Biochemist: The target is a carboxypeptidase regulatory-like domain-containing protein from Bacteroides.

Target sequence: MKQMVYLFILLLMGTVATSAQSNSSRLSVRGRILNEERQPIEFANIVLLSTDSIFIEGTCSSGDGSFEIVPPTHGEYLLQITSIGYKSLCRSCRSGDTDDWILEAD

Starting minibinder sequence: SEAKKRKAKEQLREFIAFIFSIVPEVRKDDLDDDIRKLEELAEENDIGELYNYIIEVLERNVPDPTFEKIIRWVASFIERLAKYAEED

Predicted starting complex, target first:
């Protein structure tokens, strides 16, 4: 079971990388997670939710604060962002948005 | 570096707590024990054992339709934390 899960994840990562290139340019919600001093926040948890707050997808911010998350269709969504030492942020977003998100210190 | 290893352990604890907070049907009392075990595994720096235990907990608590997405996210996060902990 463990080896099957590893193989499945590795296979998906390779396949997704190819498909995500063609998909992510149109639907992706992109941006950077920054603190109030506009410094990047790495390892922020970013969750894409439906407008009914149902989990769709999750990712984490990179070292430069960047993130990319791909909704299944065009439309409006909620983006929930959390990180250690910062207040949670939950705001609406739209497929294809590129924007910076500022987290306030907790 | 040791500072990066400490930050990685802290980030892992927060990530696991967050993952369990968004998983339907997860009970808070059971979550405390799972978090404590995960912290022990993280201190031992055994990424393979840590990954396997996270998968086991998620399999108990996540409906099948979302499981693959969450597993993919967990695997990616742990891989990045492991690389971060070993940077200078």

Structural biologist: Every structure and every effect on binding here is computed rather than measured.

Biochemist: The starting design is our template, meaning the best so far. How does Glu59Leu/Ile70Met/Ile71Phe affect the thermodynamic favourability of binding?

Structural biologist: It is predicted to go down. In the template, binder Ile70 rests against target Phe55 and Ile71 against target Ile9, while Glu59 has no lasting partner. The variant cannot be placed reliably on the target, so I cannot tell which mutation hurts. The template stays.

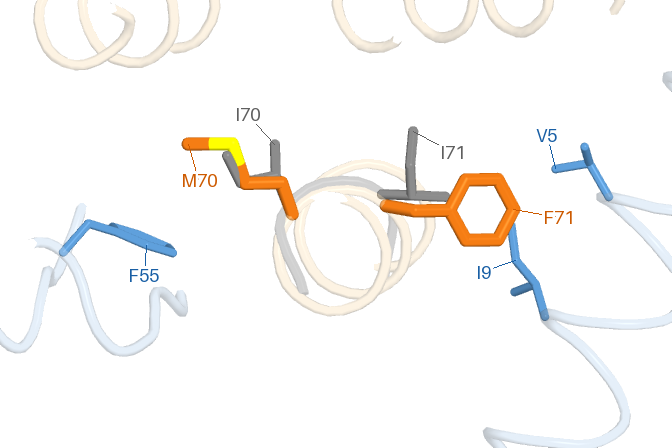
Ile71Phe and Ile70Met overlaid on the earlier pose near target Val5, Ile9 and Phe55, with old side chains gray, new ones orange and target residues blue. Dashes in these pictures mark polar contacts in a single prediction; the text follows the consensus of the predictions, so the two can differ.

Biochemist: Compare the Lys7Arg variant with the template: which binds more tightly?

Structural biologist: Neither; they look equivalent in the predictions. Lys7, in the binder's first helix, makes no regular contact, and arginine only grazes target Glu42. The charges are complementary, but no salt bridge appears. We keep lysine.

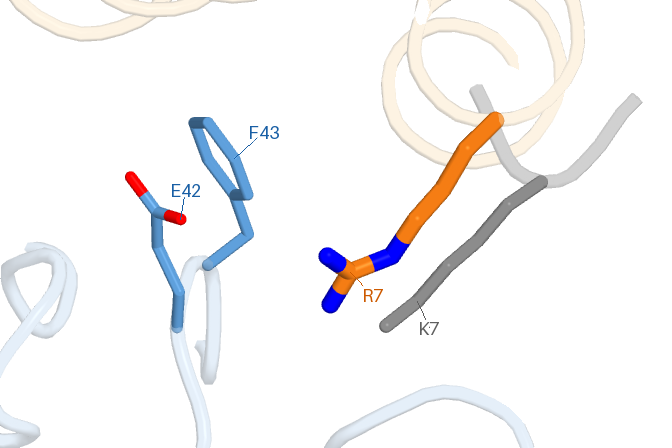
Lys7Arg beside target Glu42 and Phe43.

Biochemist: Weaker or stronger: the binder with Gln11Leu/Phe15Ala/Phe77Arg?

Structural biologist: Weaker, by prediction, so it is dropped. Binder Gln11 and Phe77 both lie against target Phe43, Phe77 also meets target Cys60, and Phe15 brushes target Asn45. Putting a charge on the nonpolar Phe43 patch may be costly, but the variant's pose is uncertain and the mutations cannot be separated.

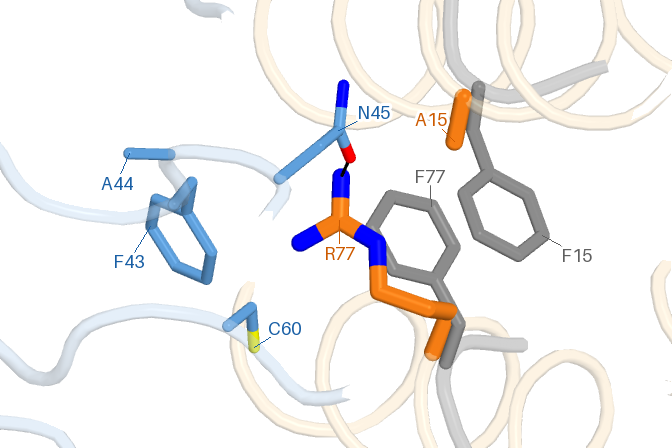
Phe77Arg and Phe15Ala with target Phe43, Ala44, Asn45 and Cys60.

Biochemist: What does Glu14Asp/Lys69Leu do to the favourability of binding?

Structural biologist: It goes up in the predictions, and this becomes the template. Binder Asp14 keeps glutamate's contact with target Ile84 and adds a hydrogen bond to target Asn45. Leu69 loses lysine's hydrogen bond to the backbone of target Ile56, merely skimming that residue. The binder shifts, and its Trp73 leaves Asn45. Either mutation could be responsible.

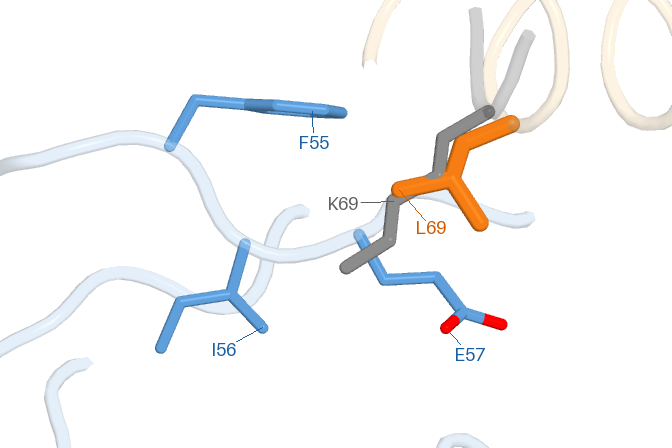
Lys69Leu near target Phe55, Ile56 and Glu57.

Biochemist: Which binds more tightly, the Gln11Ala variant or this new template?

Structural biologist: The template is predicted to, so Gln11 stays. Its side chain lies against target Phe43, and with alanine no dependable pose emerges. A methyl group is probably too short to cover the ring; even a polar residue can supply useful packing.

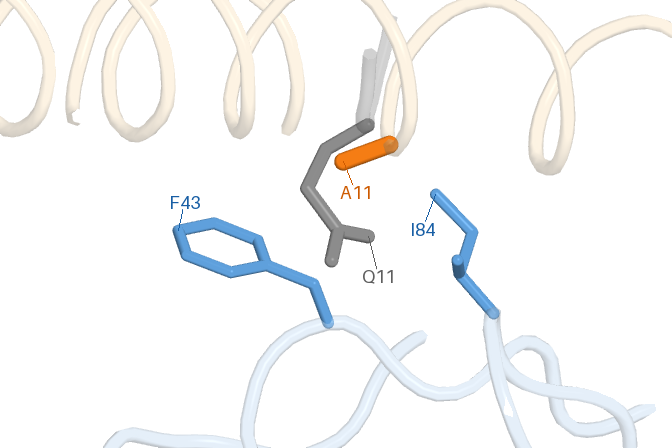
Gln11Ala overlaid on the earlier pose, with target Phe43 and Ile84.

Biochemist: Is binding weaker or stronger with Phe15Arg/Ile22Asn/Leu81Trp?

Structural biologist: Much weaker, as modelled, and the template stands. Binder Ile22 covers target Phe55, Leu81 covers target Phe43, and Phe15 just reaches target Asn45. The variant has no trustworthy placement. Making two hydrophobic residues polar while enlarging another could disturb either the interface or the binder's own fold.

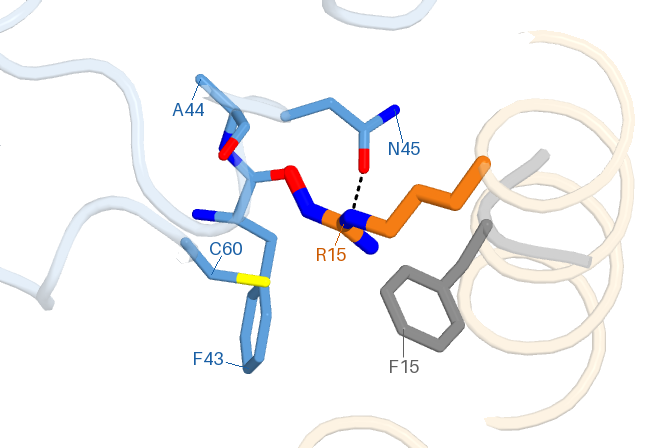
Phe15Arg with target Phe43, Ala44, Asn45 and Cys60.

Biochemist: How does the favourability of binding respond to Trp73Leu/Arg80Tyr?

Structural biologist: It is predicted to fall sharply, so neither is kept. Trp73, in the binder's fourth helix, spans target Val47, Phe55, Gly58 and Thr59 and hydrogen-bonds to the Thr59 backbone. Binder Arg80 bonds to the backbone of target Ser61. Leucine has neither tryptophan's broad face nor its ring NH, a plausible cause, but Arg80 changes too and the new pose is unreliable.

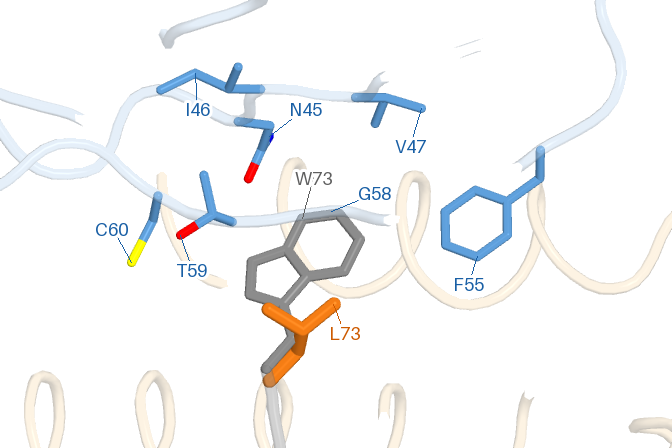
Trp73Leu overlaid on the earlier pose, with target residues including Val47, Phe55, Gly58 and Thr59.

Biochemist: Set Phe18Val/Leu69Arg against the template: which holds the target more tightly?

Structural biologist: The variant, according to the predictions, and it becomes the template. Binder Phe18 meets target Asn45, Val47 and Thr82, whereas valine retains only Asn45. Where Leu69 only skims target Ile56, arginine lies against it, restores the backbone hydrogen bond and forms a salt bridge with target Glu57. A long, positive donor seems to suit that strand, though valine may contribute too.

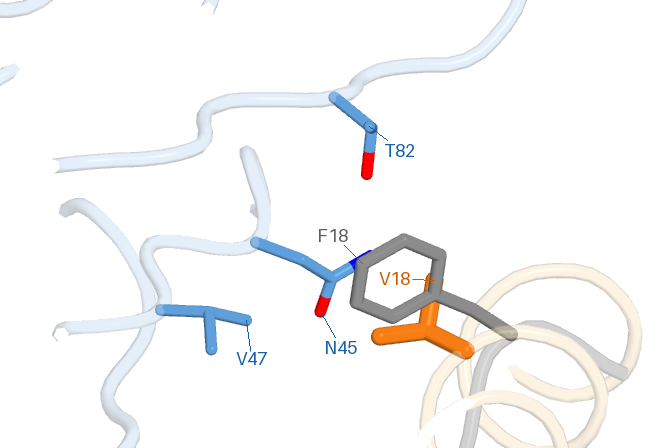
Phe18Val, the old binder overlaid on the new pose, with target Asn45, Val47 and Thr82.

Biochemist: Weaker or stronger with Glu59Arg/Trp73Phe/Leu81Phe?

Structural biologist: Predicted weaker, so the template is unchanged. Binder Arg59 loses glutamate's contact with target Lys2. Phe73 keeps much of tryptophan's packing but loses target Phe55 and the bond to target Thr59, for which it has no donor. Phe81 hardly reaches leucine's partner, target Phe43. The pose moves, and the salt bridge to target Glu57 passes from binder Arg69 to Arg72. Any of these losses could matter.

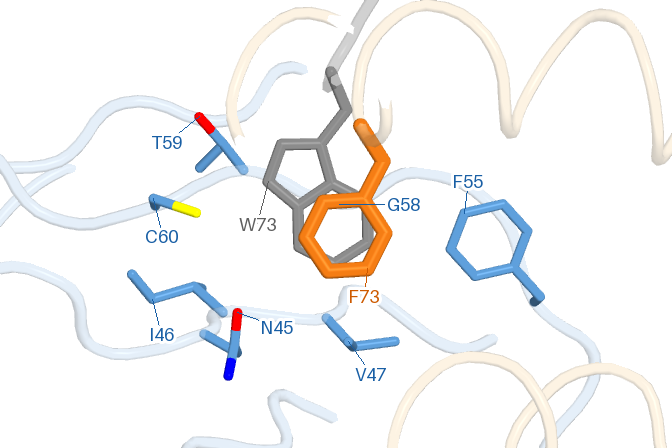
Trp73Phe among target residues including Asn45, Val47, Phe55 and Thr59.

Biochemist: How is the favourability of binding affected by Glu10Ile/Ile71Val/Arg80Asn?

Structural biologist: It is essentially unaffected, as computed, and we keep the template. Binder position 10 still grazes target Ile84, and position 71 loses a faint touch on target Ile9. Asn80 gives up arginine's salt bridge to target Glu42 and bond to target Ser61, and binder Arg69 loses its salt bridge. The contacts do not explain why this costs so little.

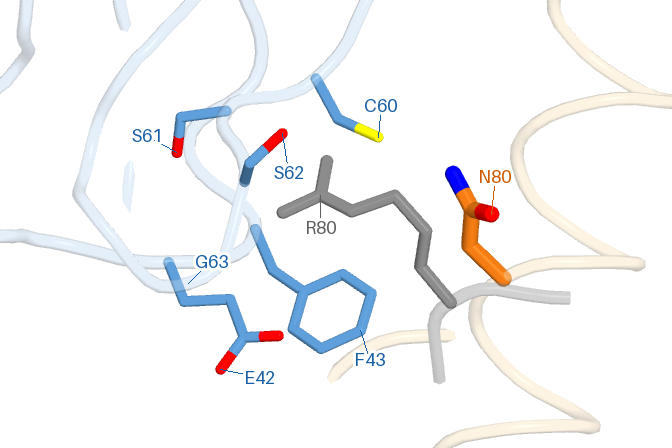
Arg80Asn with target residues including Glu42, Phe43, Cys60 and Ser61.

Biochemist: Which is the tighter binder, Glu25Gln/Ile70Leu/Phe77Val or the template?

Structural biologist: The variant is expected to be, and all three mutations carry forward. Binder position 25 has no regular partner before or after, and Leu70 sits on target Phe55 as isoleucine does. Val77 gives up phenylalanine's contact with target Phe43 and only brushes target Cys60. The binder shifts, bringing its Arg80 against Cys60. Less bulk may let the helix settle differently, but no mutation is isolated.

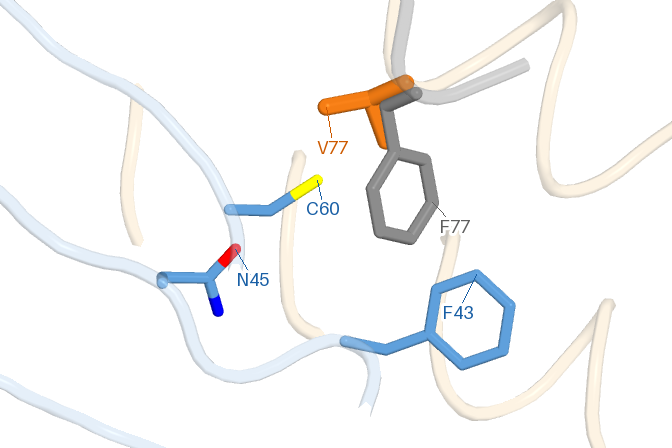
Phe77Val near target Phe43, Asn45 and Cys60.

Biochemist: Does Phe15Asp/Asn52Tyr make a weaker or stronger binder?

Structural biologist: A far weaker one in the predictions, so it is discarded. Binder Phe15 only grazes target Asn45, as Asn52 does target Val5, and the variant finds no convincing pose. Such light contacts do not explain the drop. Phe15 might support the binder's fold in a way a charged residue cannot, though Tyr52 could also be at fault.

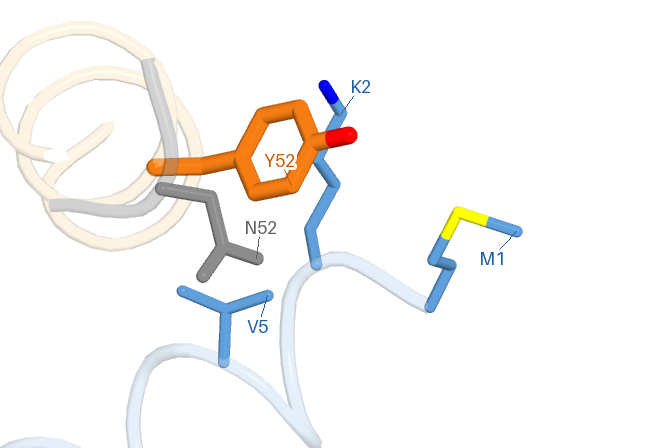
Asn52Tyr with target Met1, Lys2 and Val5.

Biochemist: Does Glu10Asp/Asp46Glu change how favourable binding is?

Structural biologist: The predictions show no real change, so the template remains. Both mutations preserve charge at the fringe of the interface. Binder Asp10 skims target Ile84 as glutamate does, and loop position 46 loses a marginal contact with target Lys2. Binder Ile22 also leaves target Val47, without evident cost.

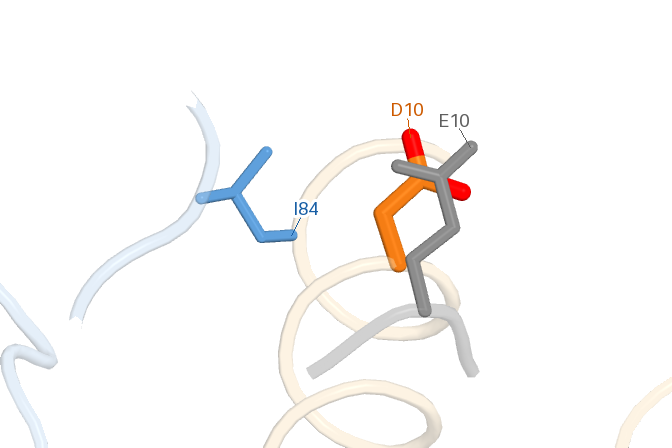
Glu10Asp beside target Ile84.

Biochemist: Compare Glu79Trp/Leu81Val with the template: which binds more tightly?

Structural biologist: The template does, by prediction, and it stays. Binder Glu79 lies against target Met13 and Leu81 against target Phe43, but neither replacement holds any contact. Valine is probably too short to reach the ring, and tryptophan's size brings no new packing. Either loss may count.

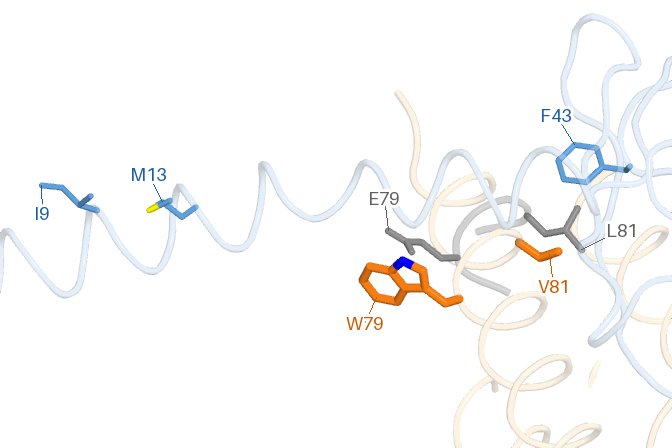
Glu79Trp and Leu81Val with target Ile9, Met13 and Phe43.

Biochemist: Weaker or stronger: the binder with Val26Phe?

Structural biologist: Stronger, as modelled, and it becomes the template. Neither valine nor phenylalanine makes a sustained target contact here. However, the neighbouring binder residue, Gln25, gains hydrogen bonds to the backbone of target Ser53 and Phe55, while binder Ile22 leaves target Val47. I infer an indirect effect, with the larger ring perhaps positioning this part of the first helix so that glutamine's amide reaches the target loop.

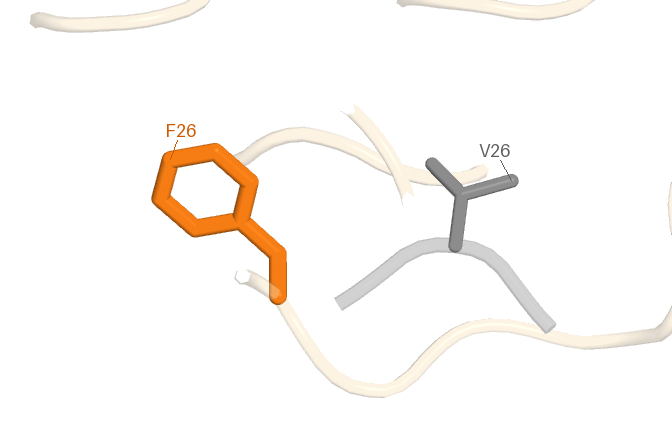
Val26Phe, the old binder overlaid on the new pose, with no target residue near enough to draw.

Biochemist: What happens to the favourability of binding with Ile22Asp/Arg72Met/Tyr84Phe?

Structural biologist: It is predicted to decline, so none is kept. Binder Asp22 trades isoleucine's packing against target Phe55 for a hydrogen bond to target Gln80. Position 72 moves from target Val16 to Met13, and position 84 stays on target Phe43. The pose shifts: binder Glu59 gains a salt bridge to target Lys2, but Gln25 loses its bond to target Ser53. Losing nonpolar cover on Phe55 is a plausible cause, though not an isolated one.

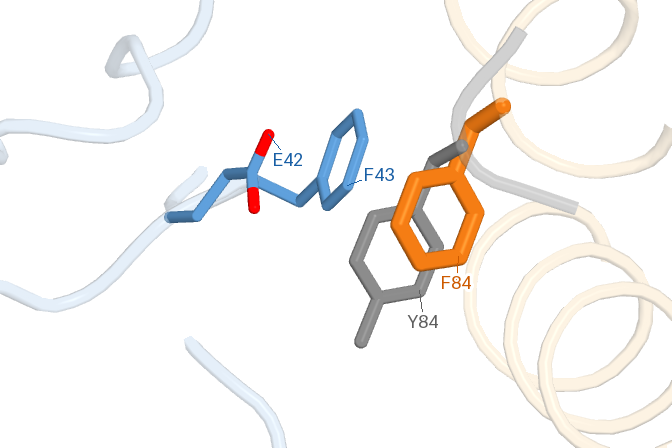
Tyr84Phe beside target Glu42 and Phe43.

Biochemist: Between Glu10Ala/Asp14Glu and the template, which binds more tightly?

Structural biologist: Neither; their predicted binding is alike, and the template holds. Binder Ala10 grazes target Ile84 just as glutamate does. Glu14 retains aspartate's contact with Ile84 but lacks its hydrogen bond to target Asn45, which suggests that bond is dispensable.

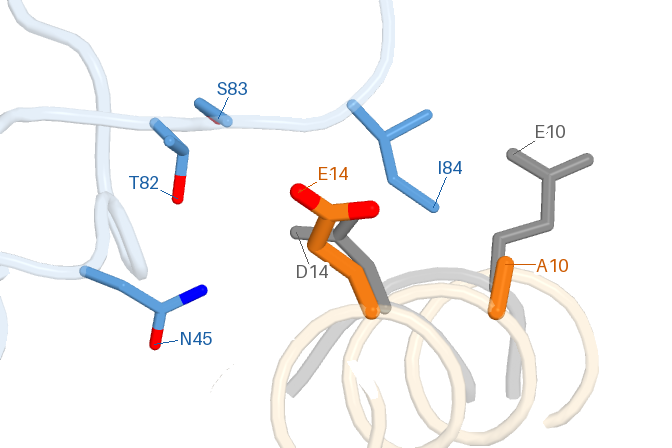
Asp14Glu and Glu10Ala with target Asn45, Thr82, Ser83 and Ile84.

Biochemist: Is the Lys5Glu/Lys7Arg binder weaker or stronger?

Structural biologist: Neither, as computed, so both lysines stay. They have no regular target partners, nor does Glu5, and Arg7 only brushes target Glu42 and Phe43. Binder Arg80 gains a bond to the backbone of target Cys60 while Arg69 loses its bond to target Ile56, changes that may offset each other.

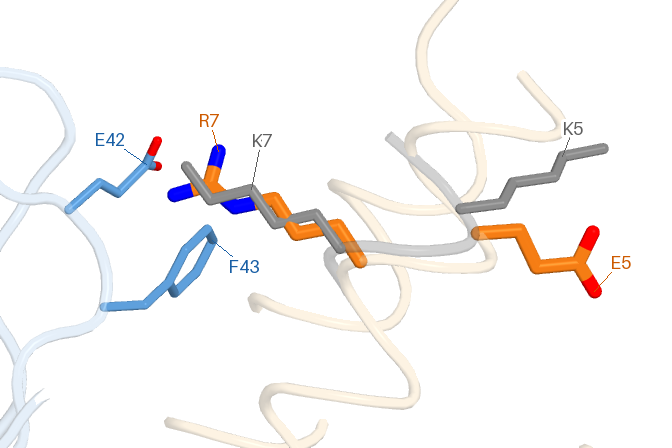
Lys7Arg and Lys5Glu with target Glu42 and Phe43.

Biochemist: How does Asp14Glu alone affect the favourability of binding?

Structural biologist: It is predicted to stay about the same, and Asp14 remains. Again the contact with target Ile84 survives and the bond to target Asn45 disappears, while binder Arg80 gains a bond to the backbone of target Cys60. Either acidic residue seems to serve in this template, which cautions against crediting the earlier Glu14Asp/Lys69Leu gain to the Asn45 bond.

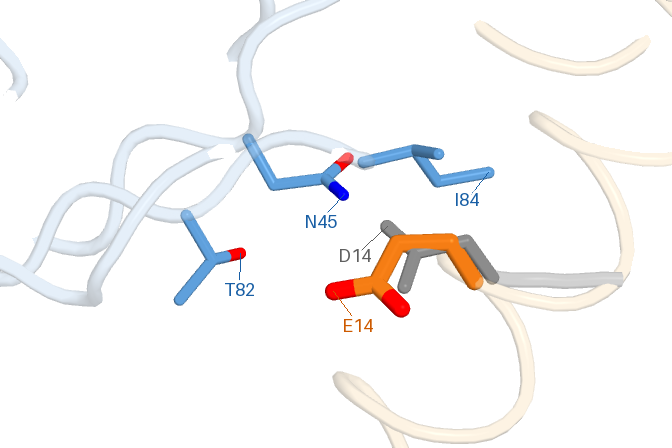
Asp14Glu near target Asn45, Thr82 and Ile84.

Biochemist: Which design is best across all the trials?

Structural biologist: The template carrying Glu14Asp/Phe18Val/Glu25Gln/Val26Phe/Lys69Arg/Ile70Leu/Phe77Val. It is predicted to bind far better than the starting design, with a confidently modelled interface.

Final sequence: SEAKKRKAKEQLRDFIAVIFSIVPQFRKDDLDDDIRKLEELAEENDIGELYNYIIEVLERNVPDPTFERLIRWVASVIERLAKYAEED

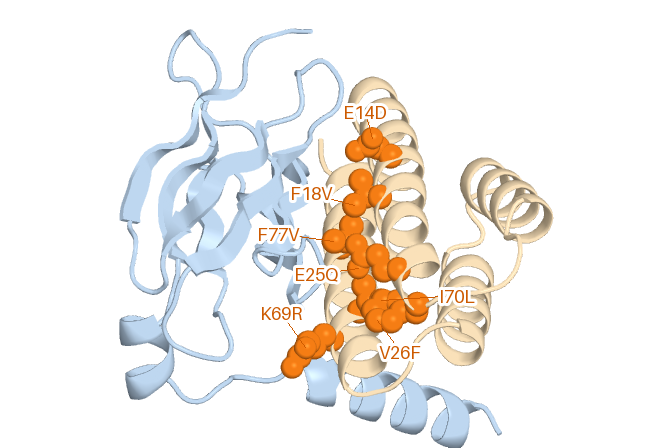
The whole final complex, with the target pale blue, the binder pale orange and side chains that differ from the start as orange spheres.

Biochemist: So what does this target want from a binder?

Structural biologist: The predictions favour covering two target rings, Phe43 and Phe55. Binder Gln11, Leu81 and Tyr84 surround the first, and Ile22, Thr66 and Leu70 the second, offering mostly nonpolar surfaces with enough reach. Between the rings, binder Trp73 supplies a broad aromatic face and a bond to the target backbone.

They also favour designs with other backbone-bonding side chains: Arg69 at target Ile56, beside the acidic Glu57, and Gln25 at target Ser53 and Phe55, apparently helped by a bulky Phe26. Small hydrophobic residues suffice at binder positions 18 and 77, either acid works at 14, and 10 is tolerant. Arg80 is well connected but looks replaceable, at least by asparagine.

The clearest thing to avoid is trimming Gln11 to alanine. The predictions also disfavour variants that replace Trp73, Phe15 or Leu81, make Ile22 polar or put arginine at 77, although each of those warnings rests on mutations made in combination.